Student: This site on a DUF4440 domain-containing protein from Actinomycetes is mostly helical, with leucines set among polar and acidic side chains. How does a nanobody cover the greasy parts while satisfying their polar neighbors?

Tutor: We can explore that through mutations, each made on the best design so far, the parent. All structures and changes in binding here are predictions, not measurements.

Student: The target sequence is: MPDRHSDEQHILSLEDLRYEAVLSSDFDAFAELCHEELVYAHSNGERDDLRGYVDKCRQGVYVYHRIDHPVDQVKILGDIALVLGEMQAELTIRGTRTELDNSALAVWIRVGTSWKLLAYQPTPKPVKAALGQRGPTASAGSTP

The starting nanobody, numbered sequentially rather than by an antibody scheme, is: EVQLVESGGGLVQAGGSLRLSCVASGITLSGRILAWYRQPPGNERDWVATIGTLSIYYADSVKGRFTVSRDNAKNTLYLQMNSLEPEDTATYYCWDYRAKIWGQGTLVTVSS

The two are predicted to dock like this:
Amino acid sequence: MPDRHSDEQHILSLEDLRYEAVLSSDFDAFAELCHEELVYAHSNGERDDLRGYVDKCRQGVYVYHRIDHPVDQVKILGDIALVLGEMQAELTIRGTRTELDNSALAVWIRVGTSWKLLAYQPTPKPVKAALGQRGPTASAGSTP
Amino acid sequence: EVQLVESGGGLVQAGGSLRLSCVASGITLSGRILAWYRQPPGNERDWVATIGTLSIYYADSVKGRFTVSRDNAKNTLYLQMNSLEPEDTATYYCWDYRAKIWGQGTLVTVSS
């Protein structure tokens, strides 16, 4: 059996690398980390395949300025790894600056002895109770 | 033909050092995401380290003892291994995430 601690550390490094790639506009690097069957969901309910998401990024539809992506848990079951965490971002969507505060599920699949991103699903977090200062400024951020 | 060739393995006593090389042909390593793996005798390959364009990541078992680097002029990936332990005994492989290919490996044996 592979070392699950080593697999977890590898998955965490790949999560950092995929976000670093989109922040630095290195979309070739992003694509190299992805399975060809990638499903990339957005918090507005739309889905892109790998090519669709990368094309939007290259065209400037999504421009990320800051991403914080703390990981709460990594669950490895055979060839599947689930990354449970958060995605907090400042980005520009079609020219409009916005912020995201999502819970996030990323699914990685083992291909040989390596891992590829297979799916990403964000979920907007609910508005905080009474003392929140932030109102929604735009419809829920629909972003990677 | 795309090939990765590892070298630099050998027999070393615990506490010693080795530097492994992975020379690529048929592809240019510059700008690629690359990794080192190792396969202990009788076990599966296990991840050691990954180098991206901006960042380098290590498994906890080697962190602080192993260093990955690349020399783009020589099209070569390196693994500097210091403070070697018997548990580091393995065949070491380099991996290119884009081409999805392995080299033939180089054996490192750490004796106590």

After I33V in CDR1 and Y97F in CDR3, how well does it bind?

Tutor: Probably far less well. In the parent, I33 touches the target's A29 and L33, while Y97 hydrogen-bonds to its H10 and rests against its L14. The trimmed design has no reliable pose, so I can't apportion blame.

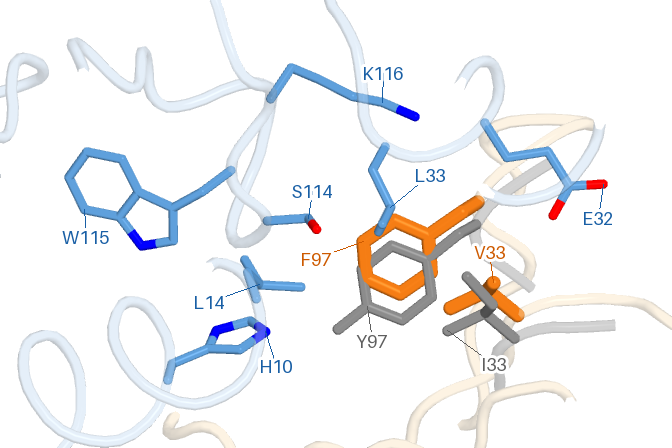
Y97F and I33V near the target's H10, L14 and L33, with old side chains gray, new ones orange and target residues blue. In every panel, a dashed line is a polar contact in that particular model; the discussion ignores those that don't recur across predictions.

Student: Which way does Y97F alone shift affinity?

Tutor: Downward, with a large predicted drop. Phenylalanine packs against the target's L14 and L33 but lacks the hydroxyl to bond with H10. Hydrogen bonds to the target's T113 and S6 also vanish. Here, a greasy ring alone seems insufficient.

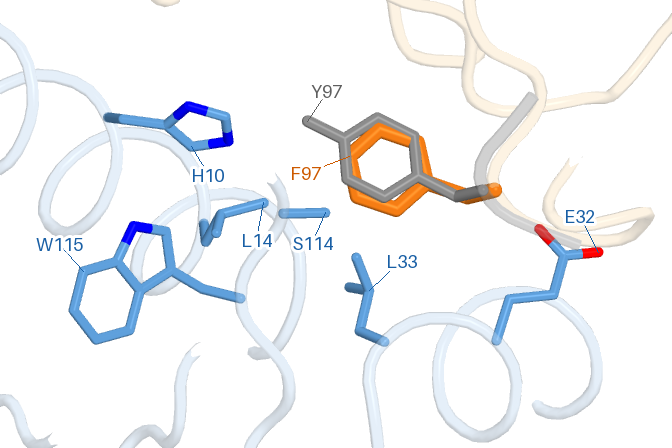
Y97F beside the target's H10, L14 and L33.

Student: G52E with A59N, both in CDR2: gain, loss or wash?

Tutor: A large predicted loss. G52 grazes the target's L17, and A59 its S6 and Q9. With both enlarged, no convincing pose emerges. Crowding is possible, as is repulsion from the target's E20.

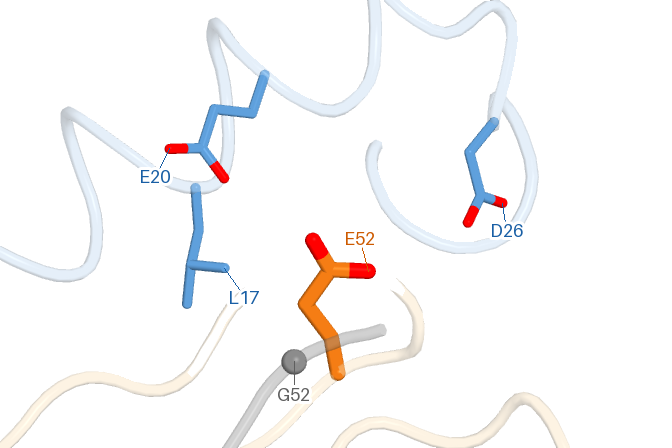
G52E near the target's L17, E20 and D26.

Student: What would you anticipate from K100D in CDR3?

Tutor: A decline in predicted binding. K100 sits near the target's K116, so reversing its charge sounds helpful, but the aspartate finds no lasting partner. The contacts don't explain the decline.

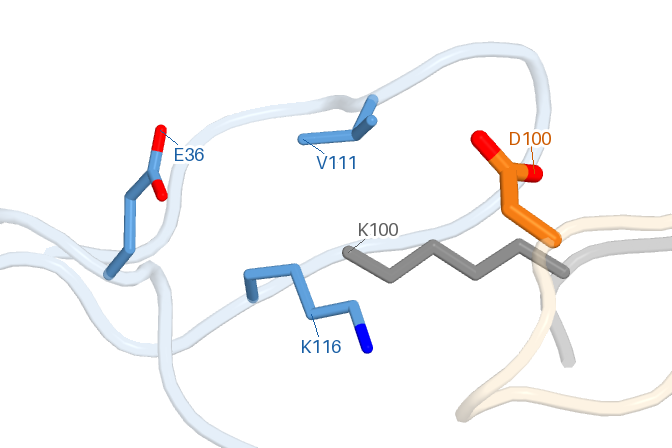
K100D with the target's E36, V111 and K116.

Student: Is the effect of S55I and A59V in CDR2 positive, negative or null?

Tutor: Negative, by prediction. Isoleucine cannot keep S55's hydrogen bond to the target's E20. Valine leans on the target's S6, but the binder's D46 and W47 lose their bonds to that serine. Either mutation could be responsible.

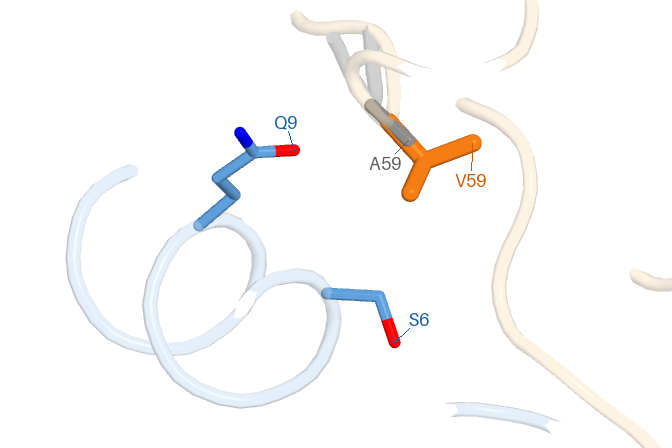
A59V beside the target's S6 and Q9.

Student: Is T50N with Y58E, both in CDR2, a gain or a loss?

Tutor: Seemingly a gain, and this becomes the parent. T50 only brushes the target's H10 and L17, whereas asparagine hydrogen-bonds to S13 and packs against S13 and L17. E58 just reaches the target's Q9, where tyrosine had no stable contact. The pose shifts: the binder's I33 moves from L33 to L17, and its E44 and R45 backbone engage the target's T113. Asparagine looks the likelier contributor, though neither mutation is isolated.

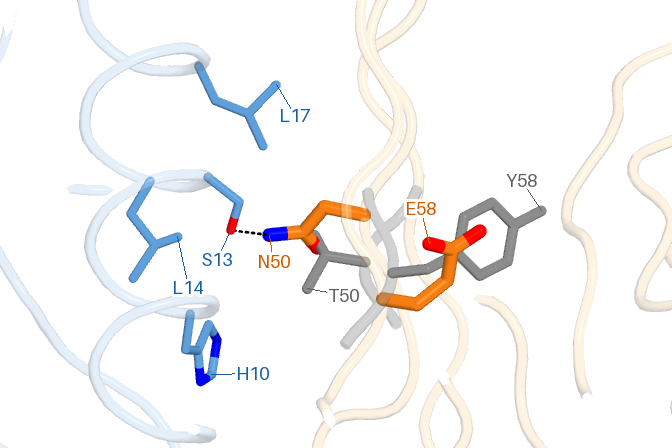
The T50N, Y58E design around the target's H10, S13, L14 and L17.

Student: How well does it bind after N50D and Y97L?

Tutor: Probably much less well, and no pose is dependable. Aspartate would put a charge beside the target's L17 and remove the amide's hydrogen-bond donor. Leucine removes the ring that now lies against the target's L17 and L33. Either could be costly.

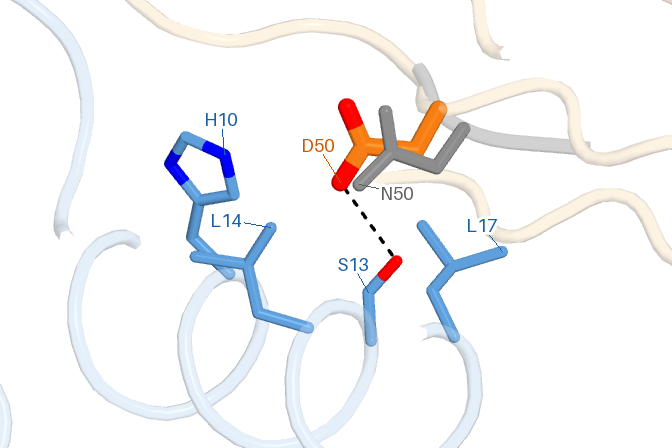
N50D near the target's S13, L14 and L17.

Student: Where does affinity go with N50L plus R98Y in CDR3?

Tutor: It likely falls sharply. Leucine cannot reproduce N50's bond to the target's S13, and tyrosine cannot reproduce R98's salt bridge to its D26. The model settles on no clear pose, so those explanations remain inferences.

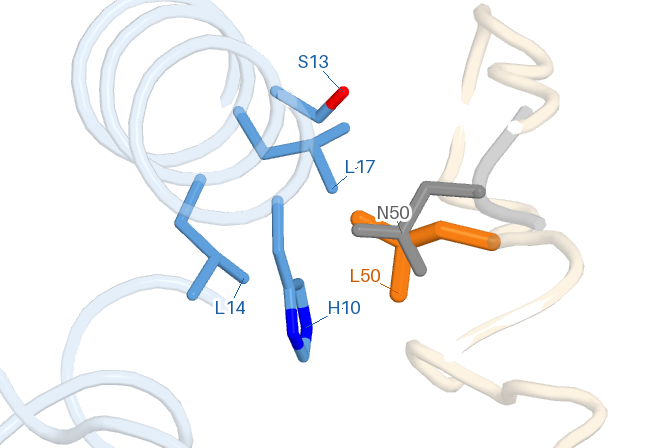
N50L near the target's H10, S13 and L17.

Student: A quick check on N50T with Y97F?

Tutor: A heavy predicted loss. Threonine keeps contact with the target's L17 but drops the S13 bond. The pose shifts, and the ring at binder position 97 trades L17 for L14. Phenylalanine already fared badly alone, so threonine needn't be the cause.

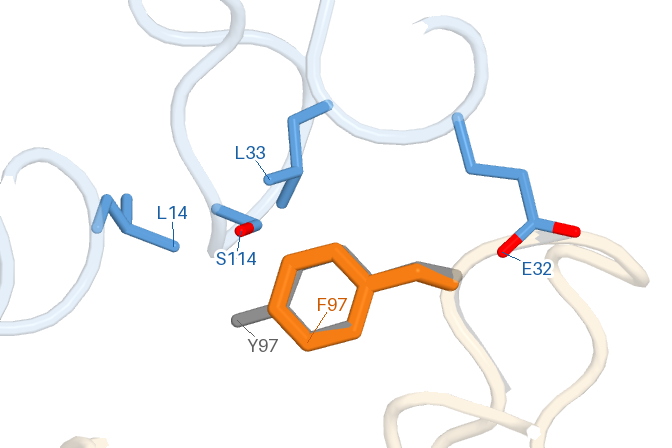
Y97F near the target's L14, E32 and L33, with the old binder overlaid on the new pose.

Student: What should I expect from W95H and Y97M in CDR3?

Tutor: A steep decline in modelled binding. W95 lies against the target's E32, while the smaller histidine holds no contact. Methionine touches the target's L14 and L33 instead of L17 and L33. Broad rings may cover this surface better, but the two changes are entangled.

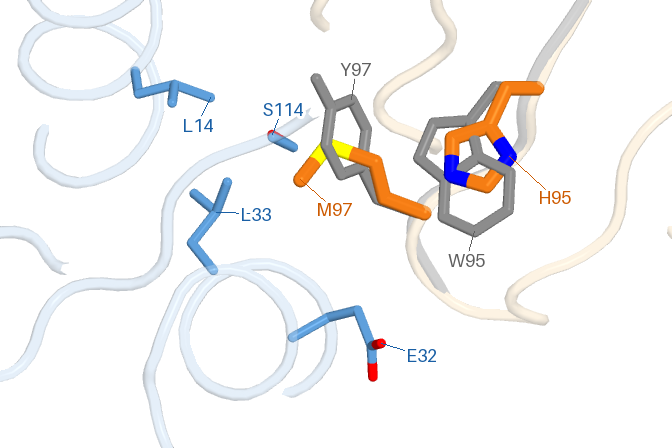
Y97M and W95H near the target's L14, E32 and L33, with the old binder overlaid on the new pose.

Student: What sign does the effect of N50T with R98L have?

Tutor: Strongly negative, as computed. The bond to the target's S13 and the salt bridge to its D26 both disappear, and leucine ends up against the acidic E32. The pose shifts too, detaching the binder's E44 and R45 from T113.

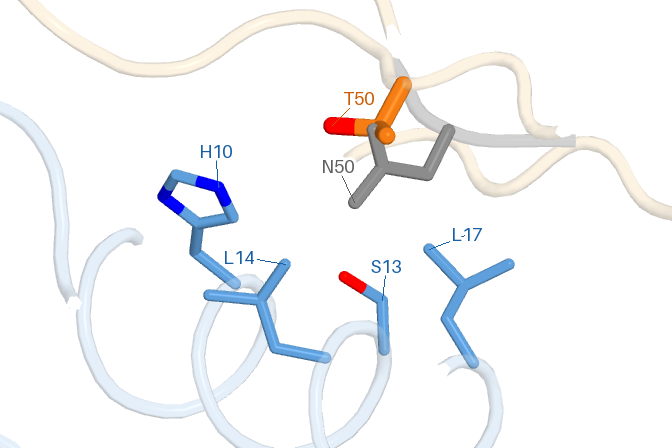
N50T beside the target's H10, S13 and L17.

Student: How do you view L54R in CDR2?

Tutor: As a predicted gain, giving a new parent. Both side chains only skim the target's E20. The binder's T53 picks up packing with E20, while its Y97 loses L17. Positive charge may suit this acidic neighborhood, but the direct contacts don't account for the gain.

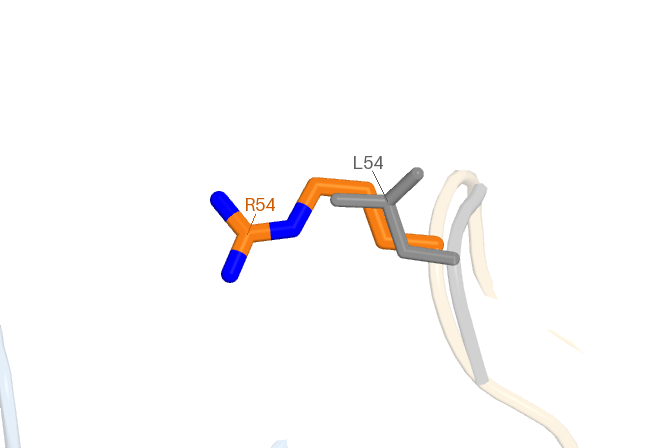
L54R, with no target residue near enough to be drawn.

Student: How does it bind with G31N in CDR1 and N50T?

Tutor: Probably far more weakly. N31 makes glancing contact with the target's D26, where glycine had none. Threonine again loses the S13 bond, and the binder slides toward its starting arrangement, with I33 on the target's L33 and Y37 on its T113. This recurring shift suggests that N50 helps set the pose.

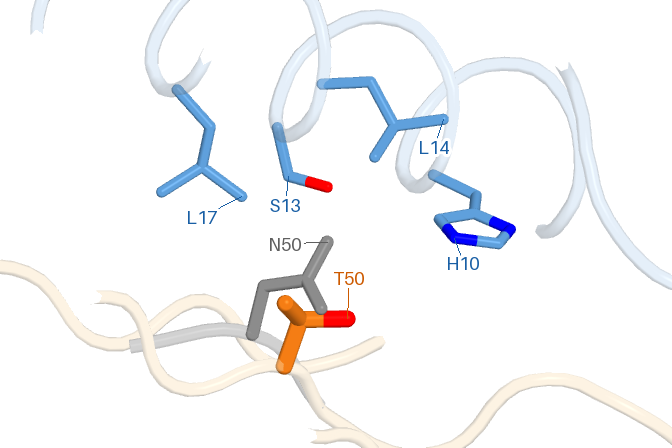
N50T among the target's H10, S13, L14 and L17.

Student: In which direction do Y57R and A59G in CDR2 move affinity?

Tutor: Upward; affinity likely rises, and both carry forward. Y57 packs against the target's L12, S13 and D16. Arginine keeps the L12 and S13 packing, and adds a hydrogen bond to Q9 and a salt bridge to D16, so both its long stem and its charged tip find partners. Glycine gives up a faint touch on the target's S6, and the binder's R54 now bonds to the I67 backbone. R57 offers the clearer explanation, but glycine may contribute.

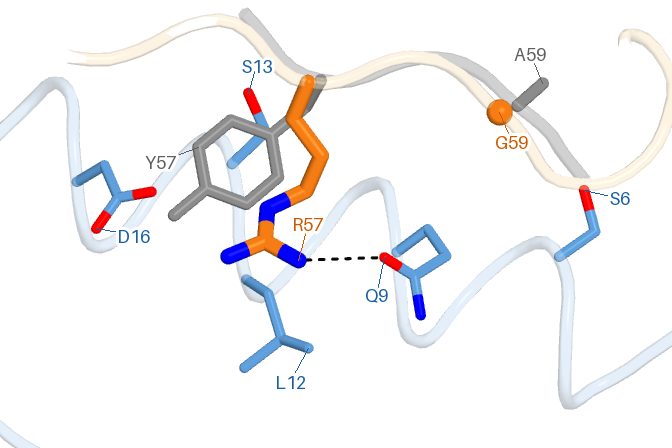
Y57R and A59G with the target's S6, Q9, L12, S13 and D16.

Student: N50T with R54I: gain, loss or wash?

Tutor: A large computed loss. Isoleucine preserves R54's packing and backbone bond with the target's E20, but cannot bond to I67. Threonine loses the S13 bond, and the familiar slide returns. Every N50T design has a second mutation, so the case for asparagine rests on repetition.

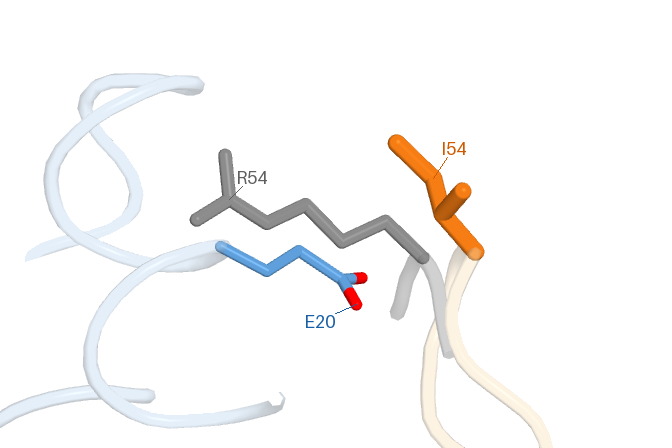
R54I beside the target's E20, with the old binder overlaid on the new pose.

Student: What do you anticipate for G52K with R98A?

Tutor: A marked decline in predicted binding. Lysine packs against the target's E20, which glycine only grazes, but the binder's R54 loses its E20 packing and I67 bond. Alanine touches the target's D28 and A29 and forfeits the D26 salt bridge. A new bridge from the binder's K100 to E32 apparently cannot compensate.

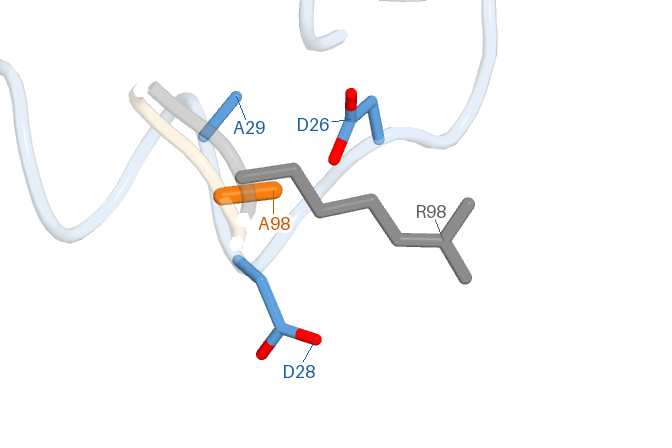
R98A near the target's D26, D28 and A29.

Student: Are I33L and Y97W together positive, negative or null?

Tutor: About null in the prediction, so the parent stays. Leucine adds the target's A29 to I33's contacts with L17 and A21. Tryptophan adds L14 and E32 to Y97's contacts with L17, A29 and L33. Like tyrosine, it is an aromatic with a hydrogen-bond donor, which may be why it is tolerated. More contact evidently needn't mean tighter predicted binding.

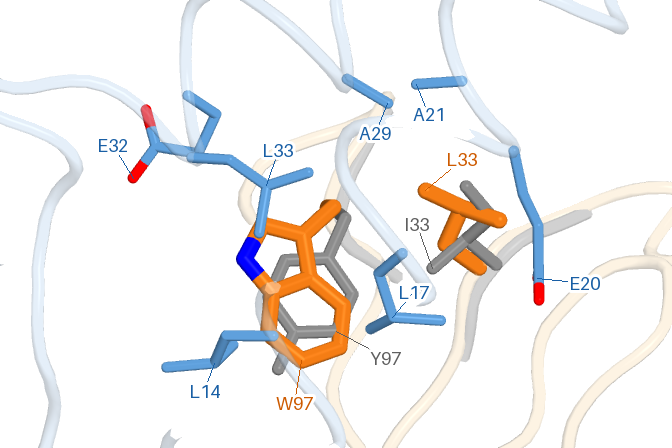
Y97W and I33L among the target's L14, L17, A21, A29, E32 and L33.

Student: And your view of G52V with Y97F?

Tutor: Seemingly a large loss, with no trustworthy pose. Valine adds branching where glycine sits close to the target's L17 and E20, and phenylalanine again removes the hydroxyl. Y97 shows no hydrogen bond to the target in this parent, so the contacts don't establish why that group might matter.

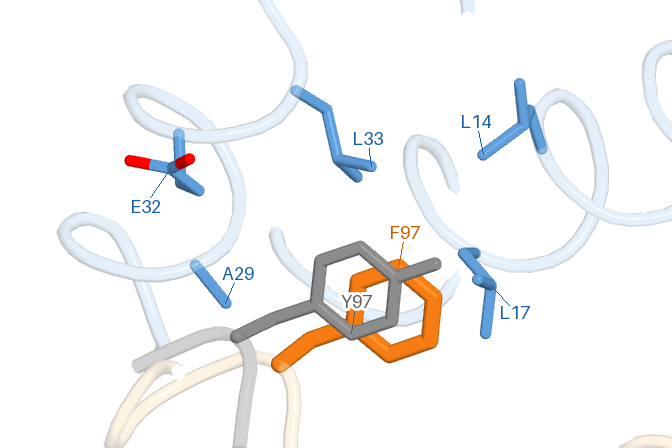
Y97F near the target's L14, L17, A29 and L33.

Student: Which design is best overall?

Tutor: The one carrying T50N, L54R, Y57R, Y58E and A59G. It is predicted to bind far better than the start, with a confidently modelled interface.

Its sequence is: EVQLVESGGGLVQAGGSLRLSCVASGITLSGRILAWYRQPPGNERDWVANIGTRSIREGDSVKGRFTVSRDNAKNTLYLQMNSLEPEDTATYYCWDYRAKIWGQGTLVTVSS

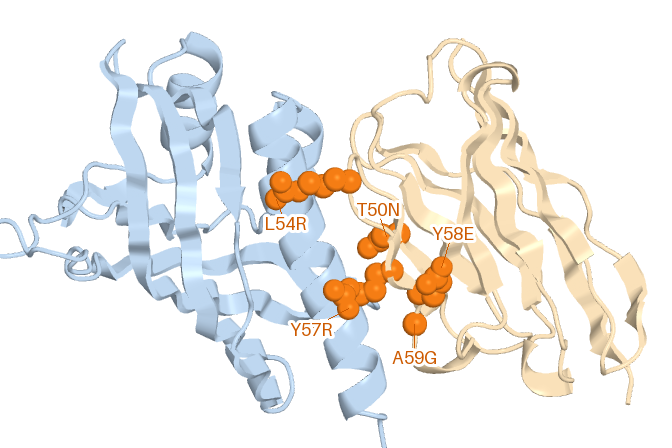
The final complex, with the target pale blue, the binder pale orange and side chains that differ from the start as orange spheres.

Student: So what does this target want from a binder?

Tutor: The predictions favor a hydrophobic center bordered by well-placed polar groups. The binder's I33 and Y97 cover the target's L17, A21, A29 and L33, with leucine and tryptophan tolerated there as a pair. Asparagine at binder position 50 bonds to S13 while touching L17. Arginines suit the acidic rim: R57 at D16, R98 at D26, and R54 near E20, where S55 also hydrogen-bonds. The binder's W47 and W95 add broad packing surfaces.

The predictions disfavor Y97F and K100D, each unfavorable alone in the starting design. They also argue against replacing N50 or R98, or enlarging G52, though that evidence comes entirely from paired mutations.